Designing an antibody against histidinol-phosphate aminotransferase 2

Our target was histidinol-phosphate aminotransferase 2 from Pseudomonadota, possibly just one domain of it. The site was a patch of strands and loops mixing hydrophobic and polar side chains, and the binder was an antibody Fv. All structures and binding effects here are model predictions, and experiments might show otherwise.

The target sequence: MQDTEYLEEGRRLNESGMLQLQEGFRELGLGWIPSKGNFICVDLGQVAAPVFQGLLREGVIVRPVANYGMPNHLRITIGLPAENSRFLEALAKVLARG

The starting antibody: VH: QVQLVQSGAEVKKPGSSVKVSCKASGGTLYRHVVSWVRQAPGQGLEWMGWIIAVAGTTNYAQKFQGRVIITADESSNTAYMELNSLKSEDTAVYYCAKSPPIEEILADPDAYVKGKIWGQGTMVTVSS VL: DIVLTQTPLSLPVSLGDQASISCRSSQSLVDDDGDTYLHWYLQKPGQSPKLLIYKVSNRASGVPDRFSGSGSGTDFTLKISRVEAEDLGVYFCSQTGEGFRLTFGAGTKLELK

Co-folded model of the target and the binder:
């Protein structure tokens, strides 16, 4: 595999993963901060700490950003399609429990 | 070249409000953090708060909580700082400053300071 | 709340002098990762502040090597090895806190004798 093909595949995976996560957030009625990086911050519309703990209990690790003055957001690294799906399923489950 | 152009000087009476604008040119405010800092005559700098322009998410210094409202308008590429219930102590030059996109800052916190671009300042005088 | 105390508040110099400005923090500025978000700015008359040094000792782009920063924990120093006319103005130490909150010292005016 040439270096240019490897880099281009990584960009395509990141772009498709970003869209996958955005669509999942839209379906859950959540906002997000548009990003050109390898992560996206979801706006939970509520204090994120309980949701973070709920995701941990589902075996999903995300990054809180309250220490940056964003207590209602979580930083979500863009993963492979299956990883993104597992996160979205866990998020939906945690949000449904309140 | 990215520039921040602020609205002109204002003279206000105690108890009134002021709204200072900060328009970006040569670049967008969209995913960026815009900070507001003031400086009373002959005194130091005082951070007032910031906004993530696209999200409307704000963080205010405790001293200004309840009196300051920071907003942004994507269509005009302009951020605003409104300070209510003005007192003579609010006489100062008010600066806006634009940092890099929020995702860049979250990935590298140094960018918050290193990439900050400042407006020219707006003098607000509060007198009877 | 973090308080930054600068000394001296006024520093008269002759051109070519070495100048030294102190900044003391009310509490340690070392974060969990070992980084120290203590910065230095220069504000010339009628201008907005310009970054000189970030994270204690790192010169910002375009800043001459006659400027150096040092310190740790609560005590920090900015040094100018040979003061030039363009260096005159007010120097502020600053720190980036939790929530990207900024704190500034009261300033040190570097002025000709």
């Amino acid at each position: 595999m040439q270096d240019t093909e490897y880099l281009e595949e990584g960009r395509r995976l990141n772009e498709s993963g970003m869209l996958q996560l955005q669509e999942g957030f839209r379906e859950l009625g959540l906002g997000w901060i548009p990003s050109k990086g390898n992560f996206i911050c979801v706006d939970l519309g509520q204090v994120a700490a309980p949701v973070f703990q709920g995701l941990l209990r589902e075996g999903v690790i995300v990054r809180p950003v309250a220490n940056y003055g964003m207590p209602n957001h979580l930083r979500i690294t863009i993963g492979l399609p299956a990883e993104n799906s597992r996160f979205l399923e866990a998020l939906a489950k945690v949000l449904a429990r309140g | 070249q990215v520039q921040l152009v602020q609205s002109g000087a204002e003279v206000k009476k105690p108890g009134s409000s002021v709204k200072v604008s900060c328009k970006a040119s040569g670049g967008t405010l969209y995913r960026h953090v815009v900070s507001w800092v003031r400086q009373a005559p002959g005194q130091g700098l005082e951070w007032m708060g910031w906004i993530i322009a696209v999200a409307g998410t704000t963080n205010y210094a405790q001293k200004f909580q309840g009196r300051v409202i920071i907003t942004a308008d994507e269509s005009s590429n302009t951020a605003y700082m409104e300070l209510n219930s003005l007192k003579s102590e609010d006489t100062a030059v008010y600066y806006c400053a634009k940092s890099p996109p929020i995702e860049e800052i979250l990935a590298d916190p140094d960018a918050y300071v290193k990439g900050k671009i400042w407006g020219q300042g707006t003098m607000v005088t509060v007198s009877s | 709340d973090i308080v930054l105390t600068q000394t001296p508040l006024s520093l008269p110099v002759s051109l070519g002098d070495q100048a030294s400005i102190s900044c003391r923090s009310s509490q340690s500025l070392v974060d969990d990762d070992g980084d120290t978000y203590l910065h230095w700015y220069l504000q010339k008359p009628g201008q907005s502040p310009k970054l000189l040094i970030y994270k204690v000792s790192n010169r910002a782009s375009g800043v001459p090597d006659r400027f150096s920063g040092s310190g740790s924990g609560t005590d920090f120093t900015l040094k100018i090895s040979r003061v030039e006319a363009e260096d005159l103005g007010v120097y502020f130490c600053s720190q980036t806190g939790e929530g990207f909150r900024l704190t500034f010292g009261a300033g040190t005016k570097l002025e000709l004798k």

Heavy-chain residues are marked HC, light-chain residues LC, and unmarked residues belong to the target, with each chain numbered sequentially. Every design was compared with the parent sequence, meaning the best one so far.

The first design put valine in place of HC Ile52, which lay against Met70, and tyrosine in place of HC Leu106, which touched Phe39, Tyr68 and Met70 and hydrogen-bonded to Arg75 through its backbone. With these changes, binding was expected to fall sharply. No reliable complex emerged. Valine may have been too short, or tyrosine too bulky.

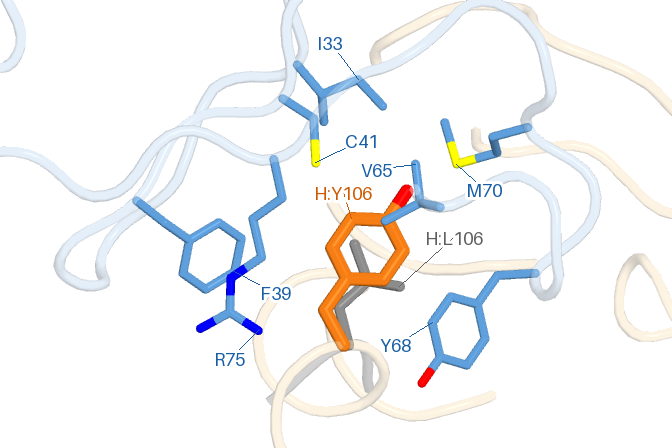
Tyrosine in place of HC Leu106 near Phe39, Tyr68 and Met70, with the old side chain gray, the new one orange and target residues blue. These views use one predicted model apiece and draw its polar contacts as dashes; the text goes by what most predictions agree on, which may be fewer bonds.

Next came asparagine in place of HC Tyr30 and isoleucine in place of HC Val54, both of which had rested on Pro34. The modelled interaction lost much of its strength, and the antibody's position became uncertain. Losing an aromatic ring against proline was one possible cause.

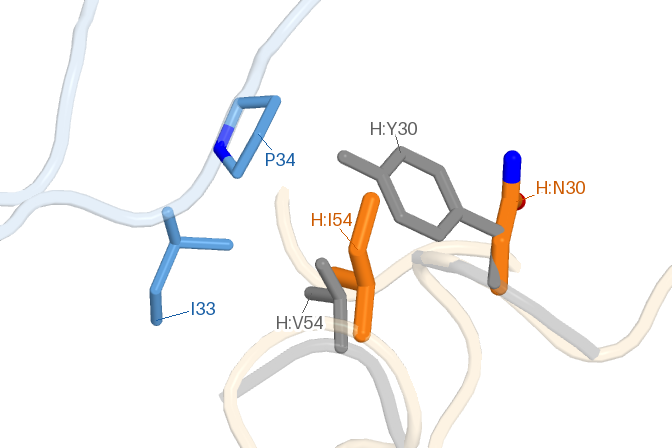
Isoleucine in place of HC Val54 and asparagine in place of HC Tyr30, beside Ile33 and Pro34.

We then had asparagine in place of both HC Leu106, in its hydrophobic cluster, and LC Glu98, which grazed Asn67. The pair seemed, by prediction, to hurt binding badly. No dependable pose was found. A polar amide probably suited the leucine's greasy surroundings poorly.

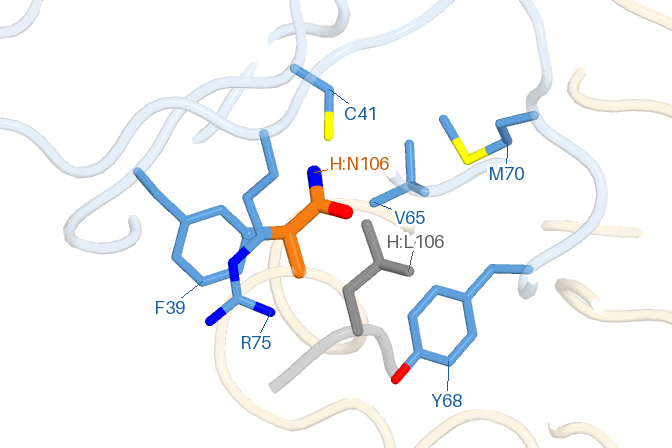
Asparagine in place of HC Leu106, near Phe39, Tyr68 and Met70.

Another design carried tryptophan in place of HC Val54, on Pro34, and valine in place of HC Ile102, on Met70. It was predicted to engage the target far less tightly than the parent sequence. Without a trustworthy structure, crowding by tryptophan and a gap left by valine were both plausible.

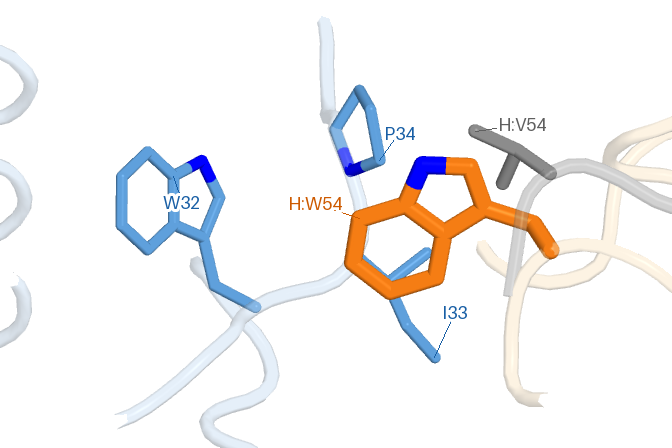
Tryptophan in place of HC Val54, beside Trp32, Ile33 and Pro34.

Then came arginine in place of HC Gly56, which had no stable contact, and threonine in place of LC Gly99, which shared a backbone hydrogen bond with Asn67. The computed verdict on binding was favorable, and this became the parent sequence. HC Arg56 formed a salt bridge with Asp43, while LC Thr99 kept the backbone bond and nestled against Asn67, Tyr68 and Gly69. Nearby, HC Val54 moved to Ile33, HC Ala55 moved to Met70, HC Thr57 bonded to the Gly69 backbone, and HC Tyr30 left Pro34. Either new side chain could have helped by reaching surface that glycine could not.

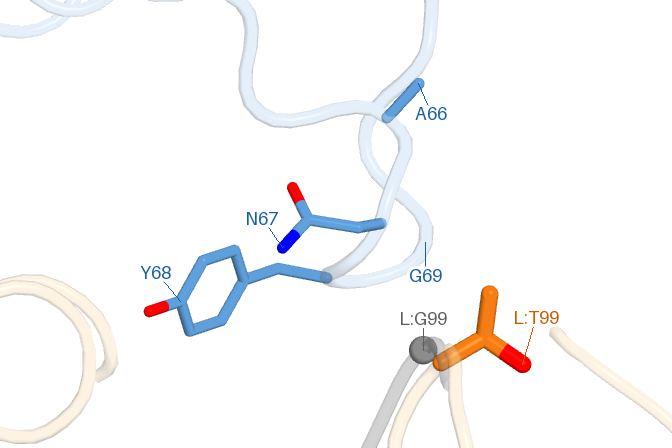
Threonine in place of LC Gly99, beside Asn67, Tyr68 and Gly69.

The following design had leucine in place of HC Arg56, the partner of Asp43, and valine in place of HC Ile105, which brushed Tyr68. The predicted consequence for complex formation was a large loss, with no credible arrangement found. Leucine could not pair with a carboxylate, a likely cost, though valine may have contributed.

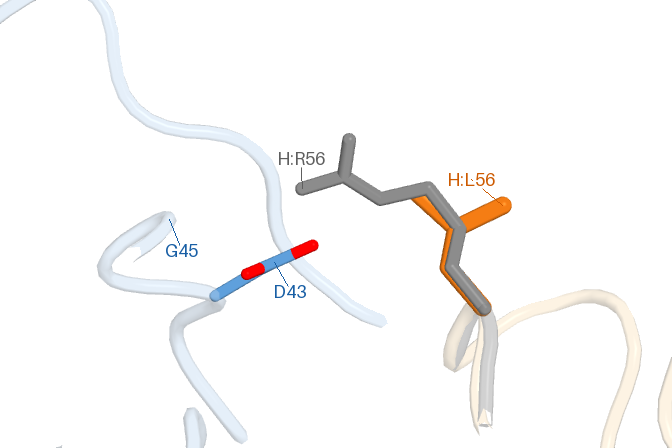
Leucine in place of HC Arg56, near Asp43 and Gly45.

Proline in place of HC Arg31, then hydrogen-bonded to the Pro34 backbone, came with tyrosine in place of HC Leu106, then against Phe39, Val65 and Tyr68. Binding was expected to drop steeply. The complex could not be placed reliably. This tyrosine had now fared poorly with different partners, suggesting limited room, although proline could also have distorted its loop.

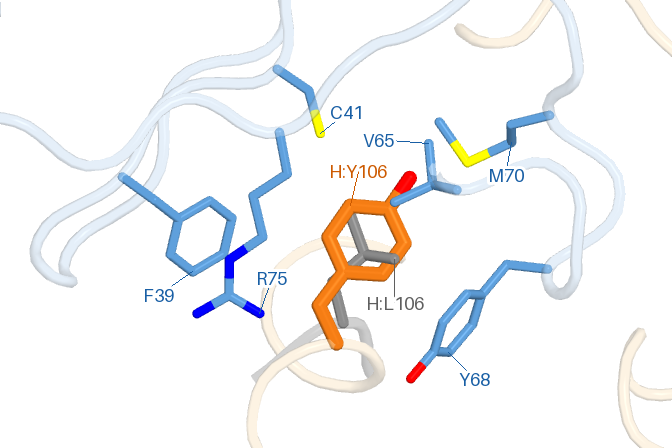
Tyrosine in place of HC Leu106, laid onto the parent sequence's pose near Phe39, Val65 and Tyr68.

Next were glutamine in place of HC Arg31 and serine in place of HC Thr57, which bonded to the backbones of Pro34 and Gly69, respectively. The modelled interaction kept roughly its strength, and the parent sequence stayed. Serine preserved the bond, presumably through its hydroxyl. Glutamine made no lasting contact and HC Ala107 slipped off Phe39, so those contacts looked dispensable here.

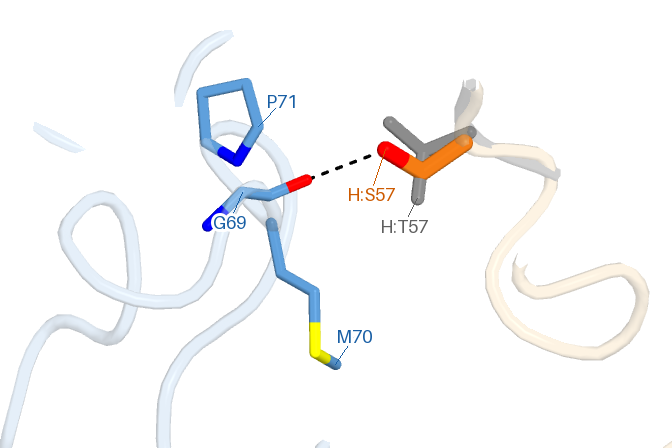
Serine in place of HC Thr57, near Gly69, Met70 and Pro71.

We moved to leucine in place of HC Ile102, which touched Ile33 and Met70, and glycine in place of HC Ala107, on Phe39. In the model, these seemed to hurt binding greatly. Leucine reached only Met70, glycine scarcely met Phe39, and HC Pro109 left Tyr68. HC Glu103 gained hydrogen bonds to Ser35 and the Lys36 backbone, but these apparently could not offset poorer packing or a floppier loop.

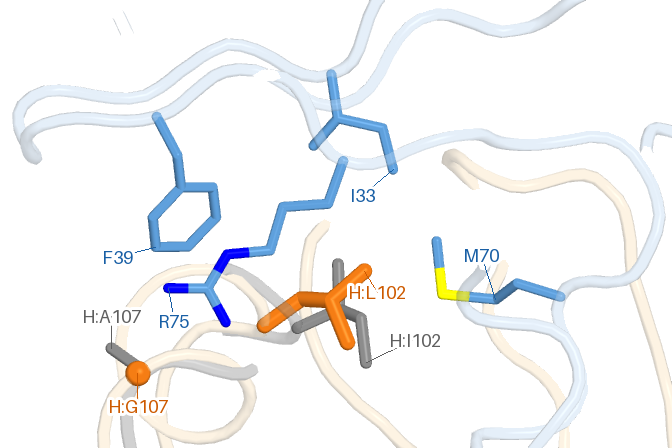
Leucine in place of HC Ile102 and glycine in place of HC Ala107, near Ile33, Phe39 and Met70.

The next design had serine in place of HC Glu103, against Ser35 and Phe39, and arginine in place of HC Pro109, against Tyr68. It was predicted to hold the target more tightly and became the parent sequence. Serine touched Ser35 and hydrogen-bonded to the Pro34 backbone, while arginine only skimmed Tyr68. HC Ile105 settled onto Tyr68, HC Leu106 onto Cys41 and LC Glu98 onto Asn67. Either change might have let the loop seat more closely.

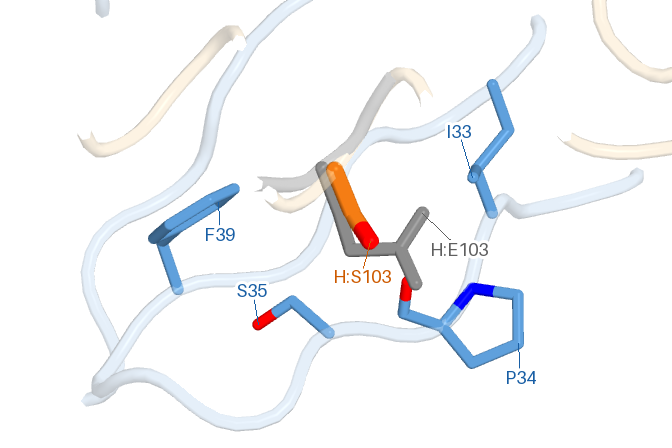
Serine in place of HC Glu103, near Pro34, Ser35 and Phe39.

Tyrosine in place of HC Ala107, on Phe39, was paired with methionine in place of LC Phe100, on Tyr68. The computed call on binding was neutral, leaving the parent sequence unchanged. Both new residues kept the same partners, suggesting some freedom of shape at these positions.

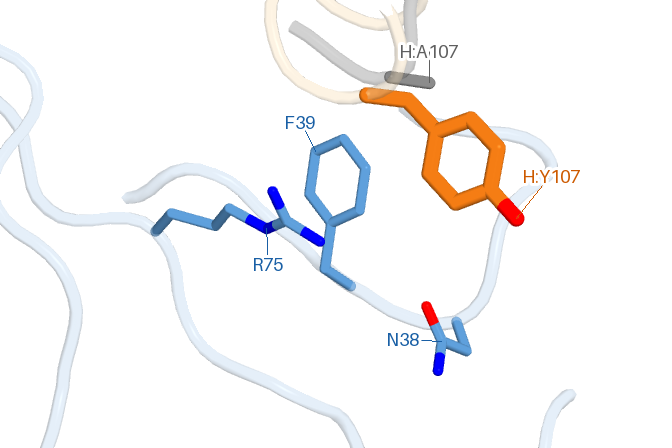
Tyrosine in place of HC Ala107, near Asn38, Phe39 and Arg75.

Then came isoleucine in place of HC Val54, on Ile33, and leucine in place of LC Phe100, on Tyr68. The prediction for complex formation was a gain, and both were carried forward. Each kept its partner, and HC Arg109 now lay against Tyr68. The contacts explained little, though a snugger hydrophobic fit was possible. This isoleucine's earlier setback may therefore have reflected the accompanying HC Asn30 or the older interface.

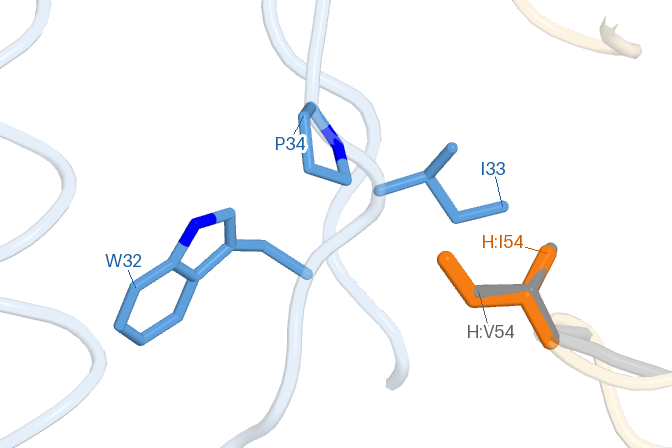
Isoleucine in place of HC Val54, beside Trp32, Ile33 and Pro34.

Isoleucine in place of HC Arg31, now resting on Pro34, came with tyrosine in place of LC Leu100, on Tyr68. Binding was expected to decrease relative to the parent sequence. The isoleucine hardly reached Pro34, and the tyrosine stayed on Tyr68. HC Ile54 gained Pro34 and LC Thr99 gained Tyr68, but HC Ile105 lost Tyr68, and HC Leu106 lost Cys41 and Val65. That loosening of the central loop was a plausible cause.

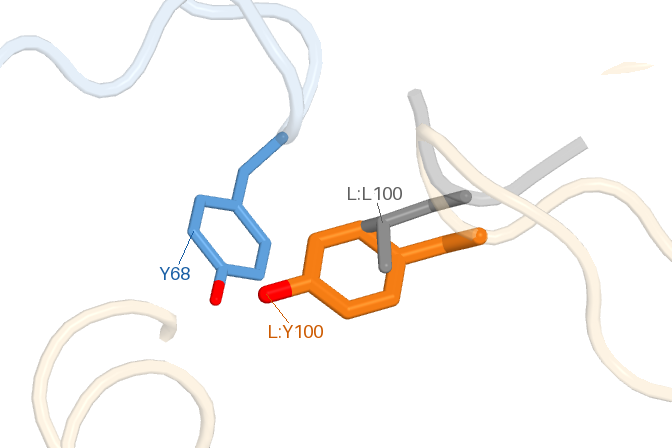
Tyrosine in place of LC Leu100, beside Tyr68.

Another design put asparagine in place of HC Thr57, bonded to the Gly69 backbone, and threonine in place of HC Ile102, against Ile33 and Met70. The modelled interaction weakened greatly, and no convincing pose remained. Threonine may have been too small and polar for that hydrophobic spot, or asparagine may have missed the bond.

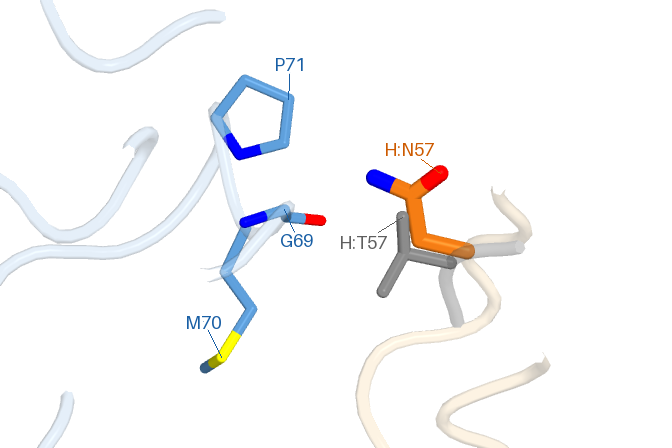
Asparagine in place of HC Thr57, laid onto the parent sequence's pose near Gly69, Met70 and Pro71.

We also had tryptophan in place of HC Ile54, on Ile33, and alanine in place of HC Ile105, on Tyr68. By prediction, these seemed to hurt binding severely. The structure was again uncertain. Tryptophan may have been too large here, as before, while alanine would have offered Tyr68 little surface.

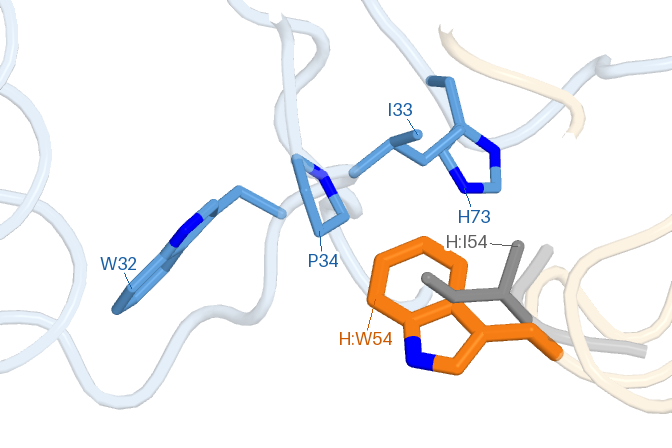
Tryptophan in place of HC Ile54, near Trp32, Ile33, Pro34 and His73.

The best design overall thus carried HC Ile54, Arg56, Ser103 and Arg109, with LC Thr99 and Leu100. It had a confidently modelled interface and was predicted to bind far better than the starting antibody.

Its sequence: VH: QVQLVQSGAEVKKPGSSVKVSCKASGGTLYRHVVSWVRQAPGQGLEWMGWIIAIARTTNYAQKFQGRVIITADESSNTAYMELNSLKSEDTAVYYCAKSPPISEILADRDAYVKGKIWGQGTMVTVSS VL: DIVLTQTPLSLPVSLGDQASISCRSSQSLVDDDGDTYLHWYLQKPGQSPKLLIYKVSNRASGVPDRFSGSGSGTDFTLKISRVEAEDLGVYFCSQTGETLRLTFGAGTKLELK

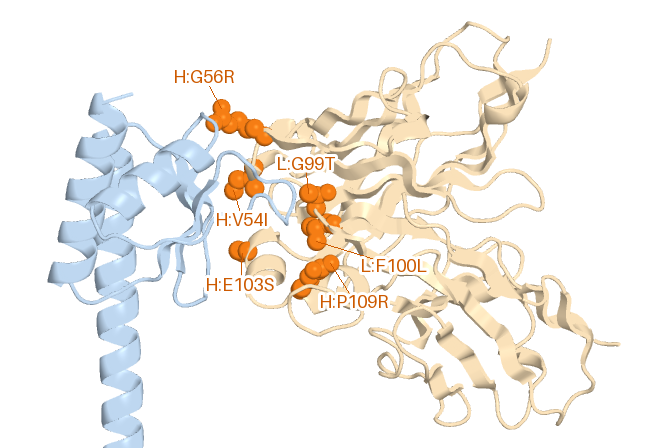
The final complex, with the target pale blue, the antibody pale orange and side chains that differ from the start as orange spheres.

So what did this target want? Changes always came in pairs, leaving individual credit uncertain, but the predictions favored medium-sized hydrophobic side chains at the core. These were HC Leu106 against Phe39, Cys41, Val65 and Tyr68, isoleucines at HC 52, 54 and 102 over Ile33 and Met70, and HC Ile105 and LC Leu100 on Tyr68. Around them, they favored a positive charge at HC 56 for Asp43, small hydroxyl side chains at HC 57 and 103 for exposed backbone, and threonine at LC 99 beside Asn67. HC 107 accepted alanine or tyrosine. The predictions argued against tryptophan at HC 54, tyrosine or asparagine at HC 106, losing the charge at HC 56, and shortening or reshaping HC Ile102.